Student: The target is a VapC toxin family PIN domain ribonuclease.

Target sequence: MIVLDASALVEAITDLGDRGQQVREVMMGDGDWAMPAHGPTEVANALRGLRLARLTTDAEFHGQLALLQRMELVLFPVSPLLGRVADLAMNAAAYDAAYLALGEVLEARVLTIDRKLATVPGAHADVHVVPVG

Starting nanobody sequence: QGQLVESGGGLVQPGGSLRLSCADAGDNVGRYIMAWYRQAPGKERELVARISTGGSTNYADFVKGRFTISRDNAKSTLYLQMNSLKPEDTAMYYCARVDISALRSGGGLYWGQGTRVTVSA

Structure prediction before any mutation:
Amino acid sequence: MIVLDASALVEAITDLGDRGQQVREVMMGDGDWAMPAHGPTEVANALRGLRLARLTTDAEFHGQLALLQRMELVLFPVSPLLGRVADLAMNAAAYDAAYLALGEVLEARVLTIDRKLATVPGAHADVHVVPVG
Amino acid sequence: QGQLVESGGGLVQPGGSLRLSCADAGDNVGRYIMAWYRQAPGKERELVARISTGGSTNYADFVKGRFTISRDNAKSTLYLQMNSLKPEDTAMYYCARVDISALRSGGGLYWGQGTRVTVSA
């Protein structure tokens, strides 16, 4: 089981940062994909941001949302994670901390494209950062 | 943030060339998707070119090989080389930084103040 950070999943769906294939290869190596329950909403909002910036077309945006809807994600309630989110609050925004907390609870690595997740003081999650290049 | 600073705009004759620069004093341009947009009077802002973190480039159809996006990571600077300029290229040109990691919360798109390009008929 791996925890998918929203940024990694956006890259896997869109490939706009040229890291999508690397993210997808890690995902194919472990078919159990976990997120906090609000994770798909964060992905959808990122896809909307790309569309508003005209980095994607309307057709691409709708296709990307349809793909997200069909993905077999294992979603976890956030309430049990809030104790760790609180412990990390001085060092990470709550939406980042939720992924780290889920990685700790599941003893699963967190897949991300965001280097900041790997350097959060007090976090114990195993963070796999897909490199820029 | 408002740390993107464009330069190199100006007045040029049709067929001329300009090189736009965008300095990012706050961060490394190689860590983000970087883009040039333009906005002509009375028109919507439109994508001109983008360069990914891996160096892949993409251009709007109207560019037709006339413009080249590039970056110098050591100088933290993005460039747009514009050749064979036409009167319809007259616009305010904006540098943008796209942080995929920040998009989920409604942020992640950061603009410069723009540089004016005028191609006189």

All structures and binding outcomes here are predictions from modelled complexes, not measurements.

Does R31Y hurt or help binding to the target?

Tutor: It is predicted to help, and it is kept. In the binder's CDR1 loop, Arg31 puts a positive charge near the target's Arg115. Tyr31 instead rests against Arg115 and Val132, probably trading repulsion for useful packing.

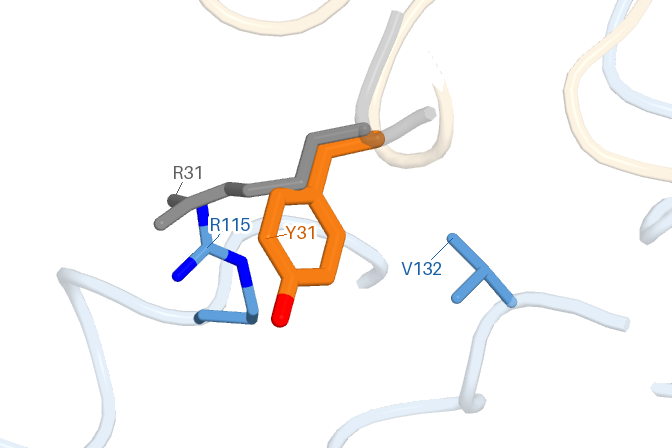
R31Y beside target Arg115 and Val132, with the old side chain gray, the new one orange and target residues blue. Each close-up shows one of several predicted models, with close polar atoms joined by dashes; the text counts only contacts that most of the models share.

Student: What is your verdict on S101K: a help, a hindrance, or neither?

Tutor: A predicted hindrance, so Ser101 stays in CDR3. Lysine adds a salt bridge to target Asp114, but contacts rearrange elsewhere, with binder Ile33 leaving target Leu16 and CDR2 changing partners. The longer side chain may disturb the overall fit.

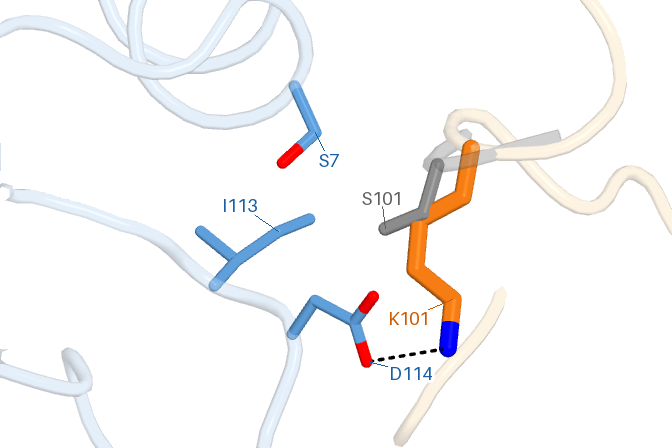
S101K with target Ser7, Ile113 and Asp114.

Student: Would you expect L109E to loosen the binder's hold?

Tutor: Yes, the modelled hold loosens. Leu109 in CDR3 only grazes target Ala53, and glutamate merely brushes Gly49 and Ala53. These contacts don't explain the loss.

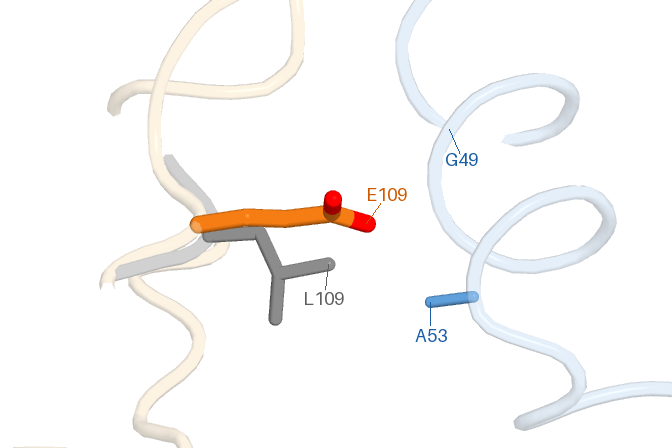
L109E with target Gly49 and Ala53.

Student: In what direction, if any, would L103I move binding?

Tutor: Sharply downward, in the prediction. Leu103 in CDR3 lies against Ala46 and Leu50 on a target helix. Isoleucine reaches these and Gly49, but binder Arg50 loses target Leu55, and binder Ile100 loses target Glu11. Branching closer to the backbone may seat the loop less well.

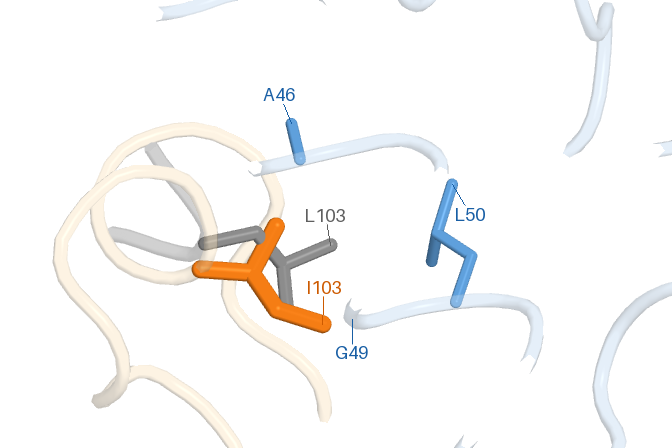
L103I with target Ala46, Gly49 and Leu50.

Student: Does L103R hurt or help?

Tutor: It is predicted to hurt badly. Arg103 abandons the hydrophobic patch for salt bridges with target Asp5, Glu42 and Asp96, while binder Arg104 loses contacts there, including its bridge to Asp5. The arginines seem to compete for one acidic pocket.

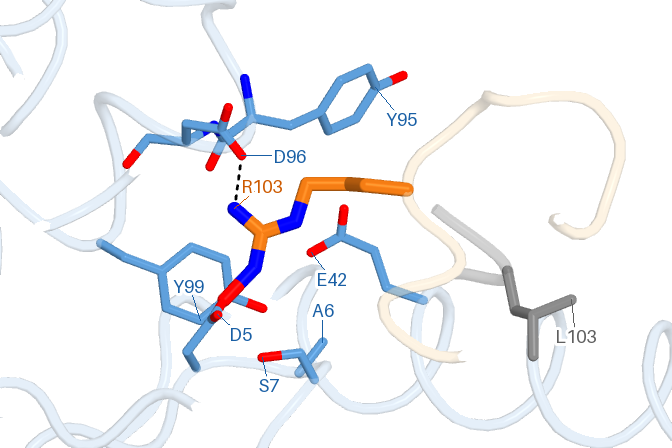
L103R, with the old binder laid onto the new pose, near target Asp5, Glu42, Asp96 and Tyr99.

Student: Is R104Y a help, a hindrance, or neither?

Tutor: A hindrance, as modelled. Tyrosine keeps the packing against target Glu42 and the backbone hydrogen bond to Asn45, and it adds contact with Tyr95. Being neutral, though, it gives up the salt bridges to Asp5, Glu42 and Asp96, which likely matter more.

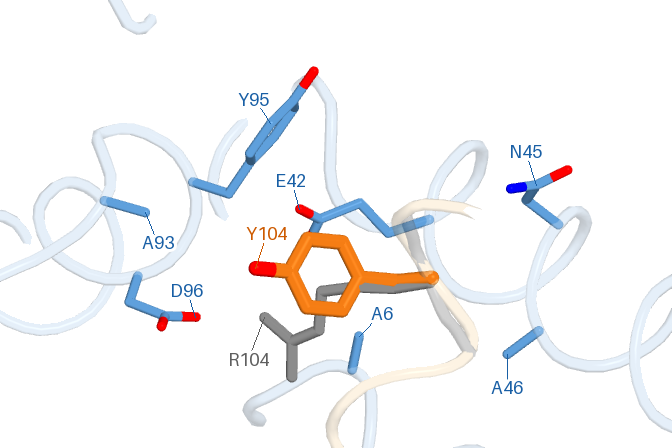
R104Y with target Glu42, Asn45, Tyr95 and Asp96.

Student: Would T53I loosen the hold?

Tutor: Yes, the predicted hold is much looser. Thr53 in CDR2 hydrogen-bonds to the backbone of target Gly17 and touches Val132. Isoleucine preserves only the Val132 contact, suggesting that the hydroxyl is important here.

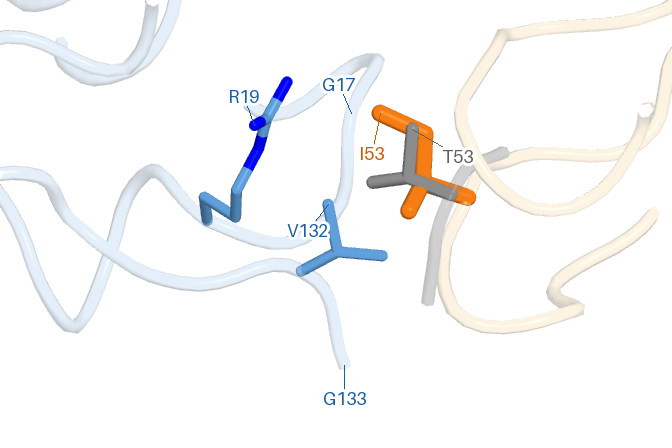
T53I with target Gly17, Arg19 and Val132.

Student: Which way, if any, would V98Y move binding?

Tutor: Downward, by the prediction. Val98 in CDR3 sits against target Leu55. Tyrosine also reaches Gly49, Leu50 and Ala53 and hydrogen-bonds to the Leu50 backbone, but the pose shifts and binder Leu47 comes off target Leu55. The ring may be too bulky for the original fit.

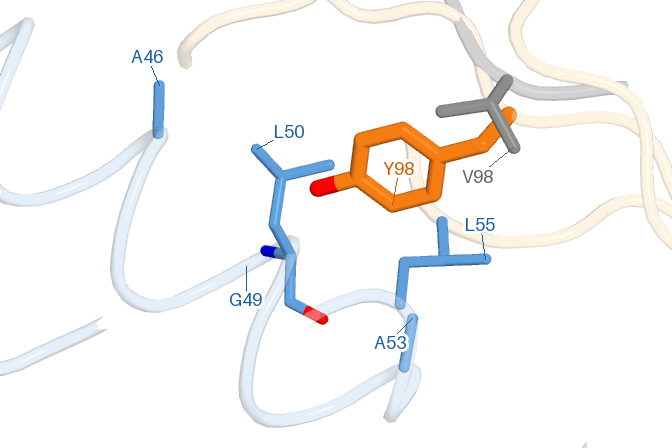
V98Y with target Gly49, Leu50, Ala53 and Leu55.

Student: Tell me whether S105Y hurts or helps.

Tutor: It helps predicted binding, and joins R31Y in the best design so far. Ser105 in CDR3 touches only target Tyr95. Tyrosine keeps that contact and extends to Glu42, packing against it and forming a hydrogen bond. Binder Ser101 also gains a hydrogen bond to target Asp114, so the whole loop may settle more snugly.

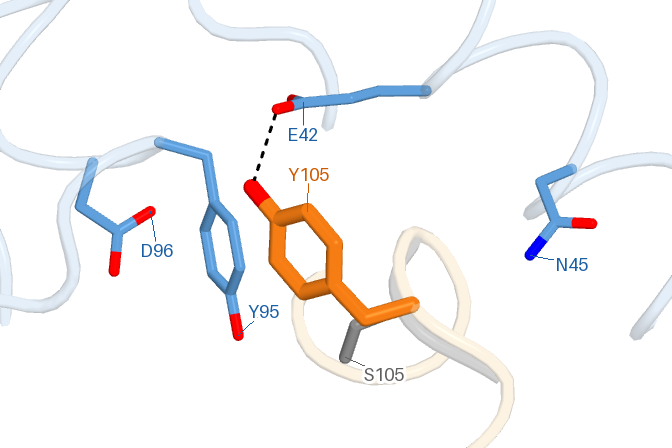
S105Y with target Glu42, Asn45, Tyr95 and Asp96.

Student: How do you judge Y31S: help, hindrance, or neither?

Tutor: A computed hindrance. Serine loses the packing against target Arg115 and scarcely reaches Val132, and the salt bridge from binder Asp27 to Arg115 disappears. This suggests that Tyr31 contributes through its ring, beyond simply removing a positive charge.

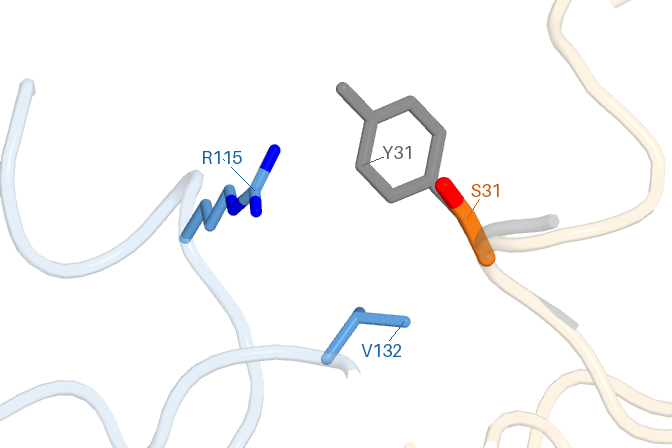
Y31S with target Arg115 and Val132.

Student: Would you expect R104K to loosen the hold?

Tutor: Yes, it is expected to loosen greatly. Lysine still pairs with target Asp5 and Asp96, but loses the salt bridge to Glu42 and the contact with Ala6. Charge alone appears insufficient, perhaps because arginine's broad guanidinium group spans the acidic cluster better than a single amine.

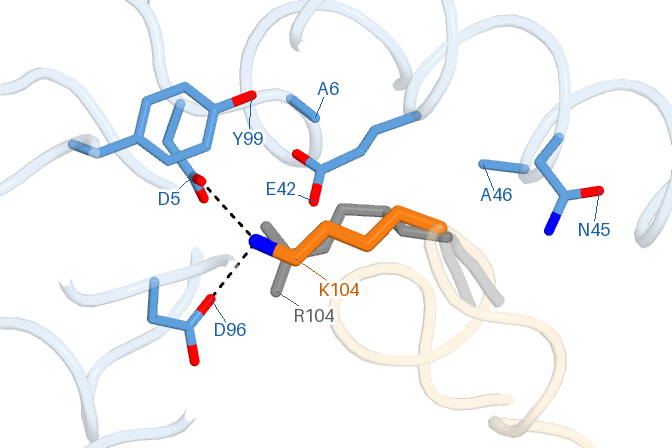
R104K with target Asp5, Ala6, Glu42 and Asp96.

Student: In what direction, if any, does Y105P take binding?

Tutor: Steeply downward, in the model. Proline gives up target Glu42 and Tyr95 and only skims Asn45, while binder Ser101, Leu103 and Arg104 also shed contacts. Besides removing the aromatic ring, it may constrain the loop's backbone unfavorably.

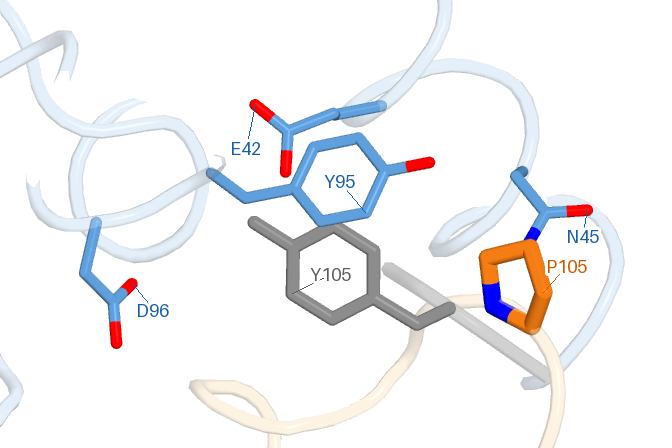
Y105P with target Glu42, Asn45 and Tyr95.

Student: Does S101Y hurt or help?

Tutor: It hurts predicted binding severely. Binder Ser101 touches and hydrogen-bonds to target Asp114, and tyrosine does both with Asp96 as well, so the contacts don't account for the result. Since the lysine mutant also falls short, this position may need a small residue.

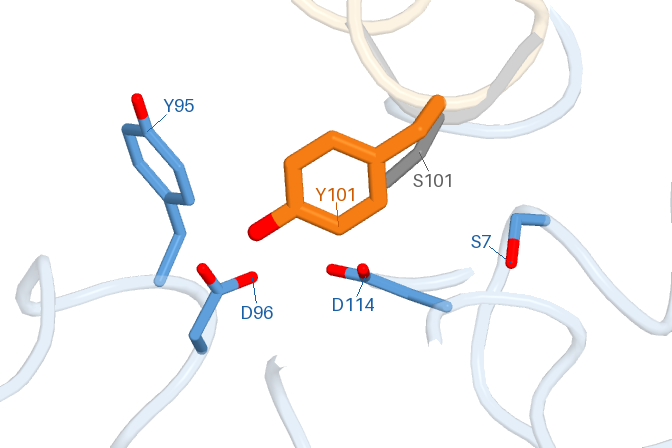
S101Y with target Asp96 and Asp114.

Student: And your verdict on Y105N: a help, a hindrance, or neither?

Tutor: A hindrance, the prediction says. Asparagine still meets target Tyr95 but loses both the packing and the hydrogen bond with Glu42. Like serine, it is probably too short to engage both target residues.

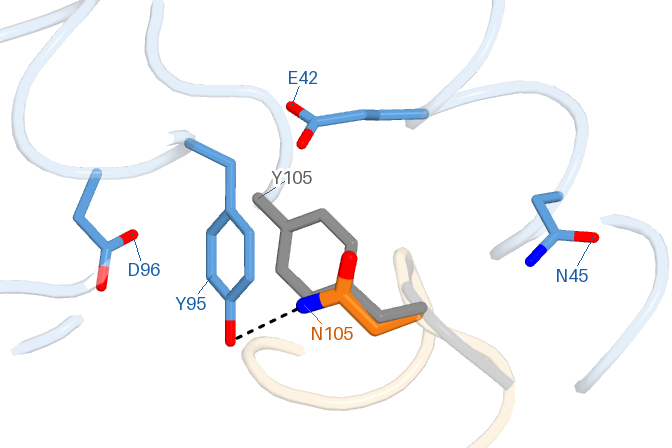
Y105N with target Glu42 and Tyr95.

Student: Would N58R loosen the binder's hold?

Tutor: No, it tightens the predicted hold, and this mutant becomes the best design so far. Asn58 in CDR2 has no consistent contact with the target. Arginine forms a salt bridge with target Glu60 and a hydrogen bond to the Leu55 backbone. Its length and charge apparently put an idle position to work.

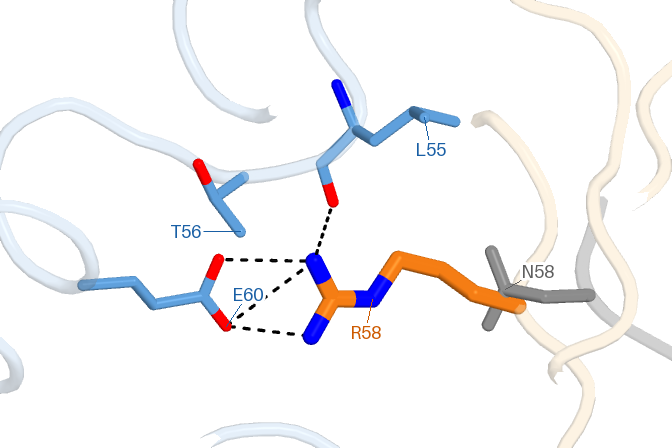
N58R with target Leu55, Thr56 and Glu60.

Student: Which way, if any, does A35Q move binding?

Tutor: Far downward, as computed. Ala35 in CDR1 lightly touches target Leu55. With glutamine, the binder cannot be placed reliably, so there are no new contacts to interpret. Crowding is possible, but that is a guess.

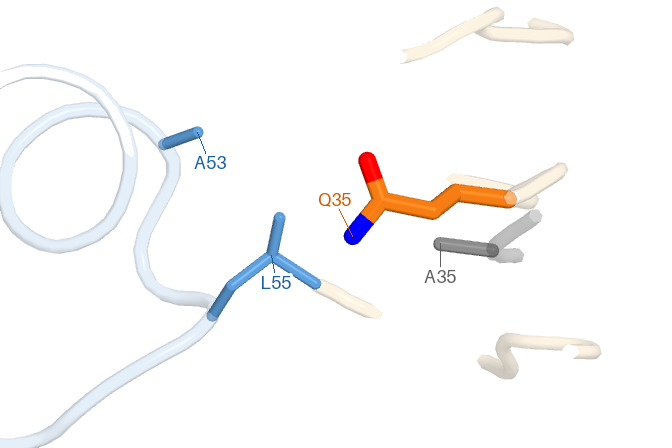
A35Q with target Ala53 and Leu55.

Student: Does G54N hurt or help?

Tutor: It is predicted to hurt a great deal. The backbone of Gly54 in CDR2 hydrogen-bonds to target Asp15 and to the backbone of Asp18. Asparagine merely leans on Asp18, and binder Ser52 and Thr53 lose their hydrogen bonds to target Asp15 and Glu11. Glycine probably permits a turn or close approach that a side chain obstructs.

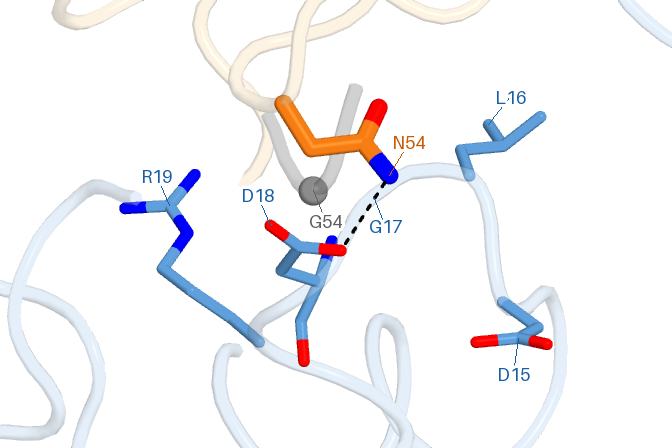
G54N with target Asp15, Gly17 and Asp18.

Student: With Tyr105 and Arg58 now in the binder, is R104Y a help, a hindrance, or neither?

Tutor: A large predicted hindrance. Tyrosine lies against target Ala6, Glu42 and Tyr95 and hydrogen-bonds to Asp96, but the salt bridges vanish again. Neutral contacts seem a poor substitute in this acidic pocket.

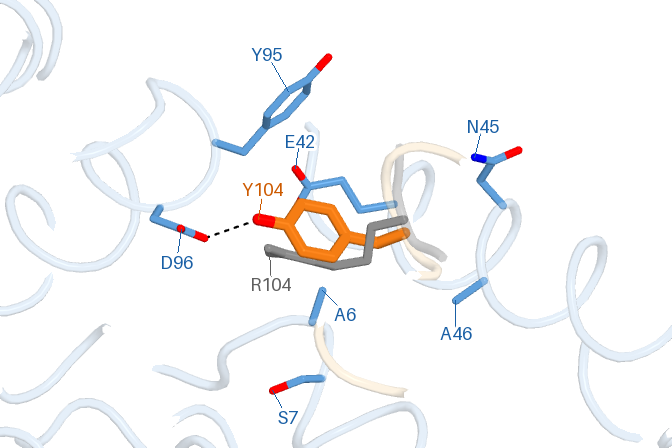
R104Y with target Ala6, Glu42, Tyr95 and Asp96.

Student: Which design is best overall?

Tutor: The one carrying the changes R31Y+S105Y+N58R. It is predicted to bind far better than the starting nanobody, and its interface is modelled with confidence.

Final sequence: QGQLVESGGGLVQPGGSLRLSCADAGDNVGYYIMAWYRQAPGKERELVARISTGGSTRYADFVKGRFTISRDNAKSTLYLQMNSLKPEDTAMYYCARVDISALRYGGGLYWGQGTRVTVSA

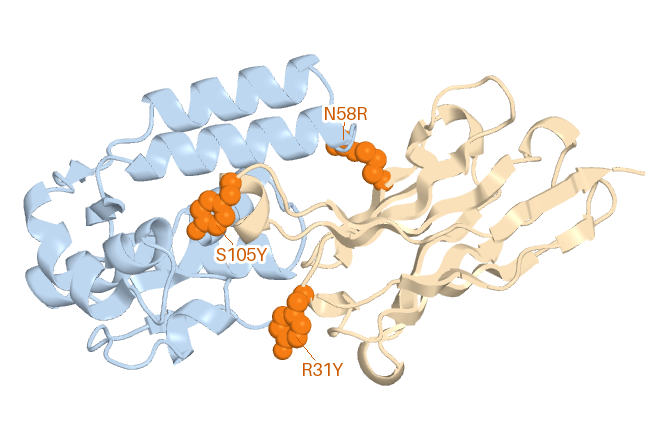
The whole final complex, with the target pale blue, the binder pale orange and side chains that differ from the start as orange spheres.

Student: What does this target want from a binder?

Tutor: In CDR3, the predictions favor arginine at 104 for the target's acidic Asp5, Glu42 and Asp96, and leucine at 103 for the helix bearing Ala46 and Leu50. They favor a small serine at 101 beside target Asp114 and a compact valine at 98 against Leu55. Binder Ile100 covers target Val10 and Ile113, though no mutant tests it.

Tyrosine is preferred at 31, against target Arg115 and Val132, and at 105, against target Tyr95, although its Glu42 contacts do not persist in the final model. In CDR2, the favored residues are Thr53 and Gly54 for hydrogen bonding, and Arg58 to reach target Glu60.

The predictions argue against a positive charge facing target Arg115, a competing arginine or an isoleucine at binder position 103, larger residues at 35, 54, 98 or 101, proline at 105 and glutamate at 109. Added contacts tend to pay off when the existing fit survives, and even conservative changes can be costly.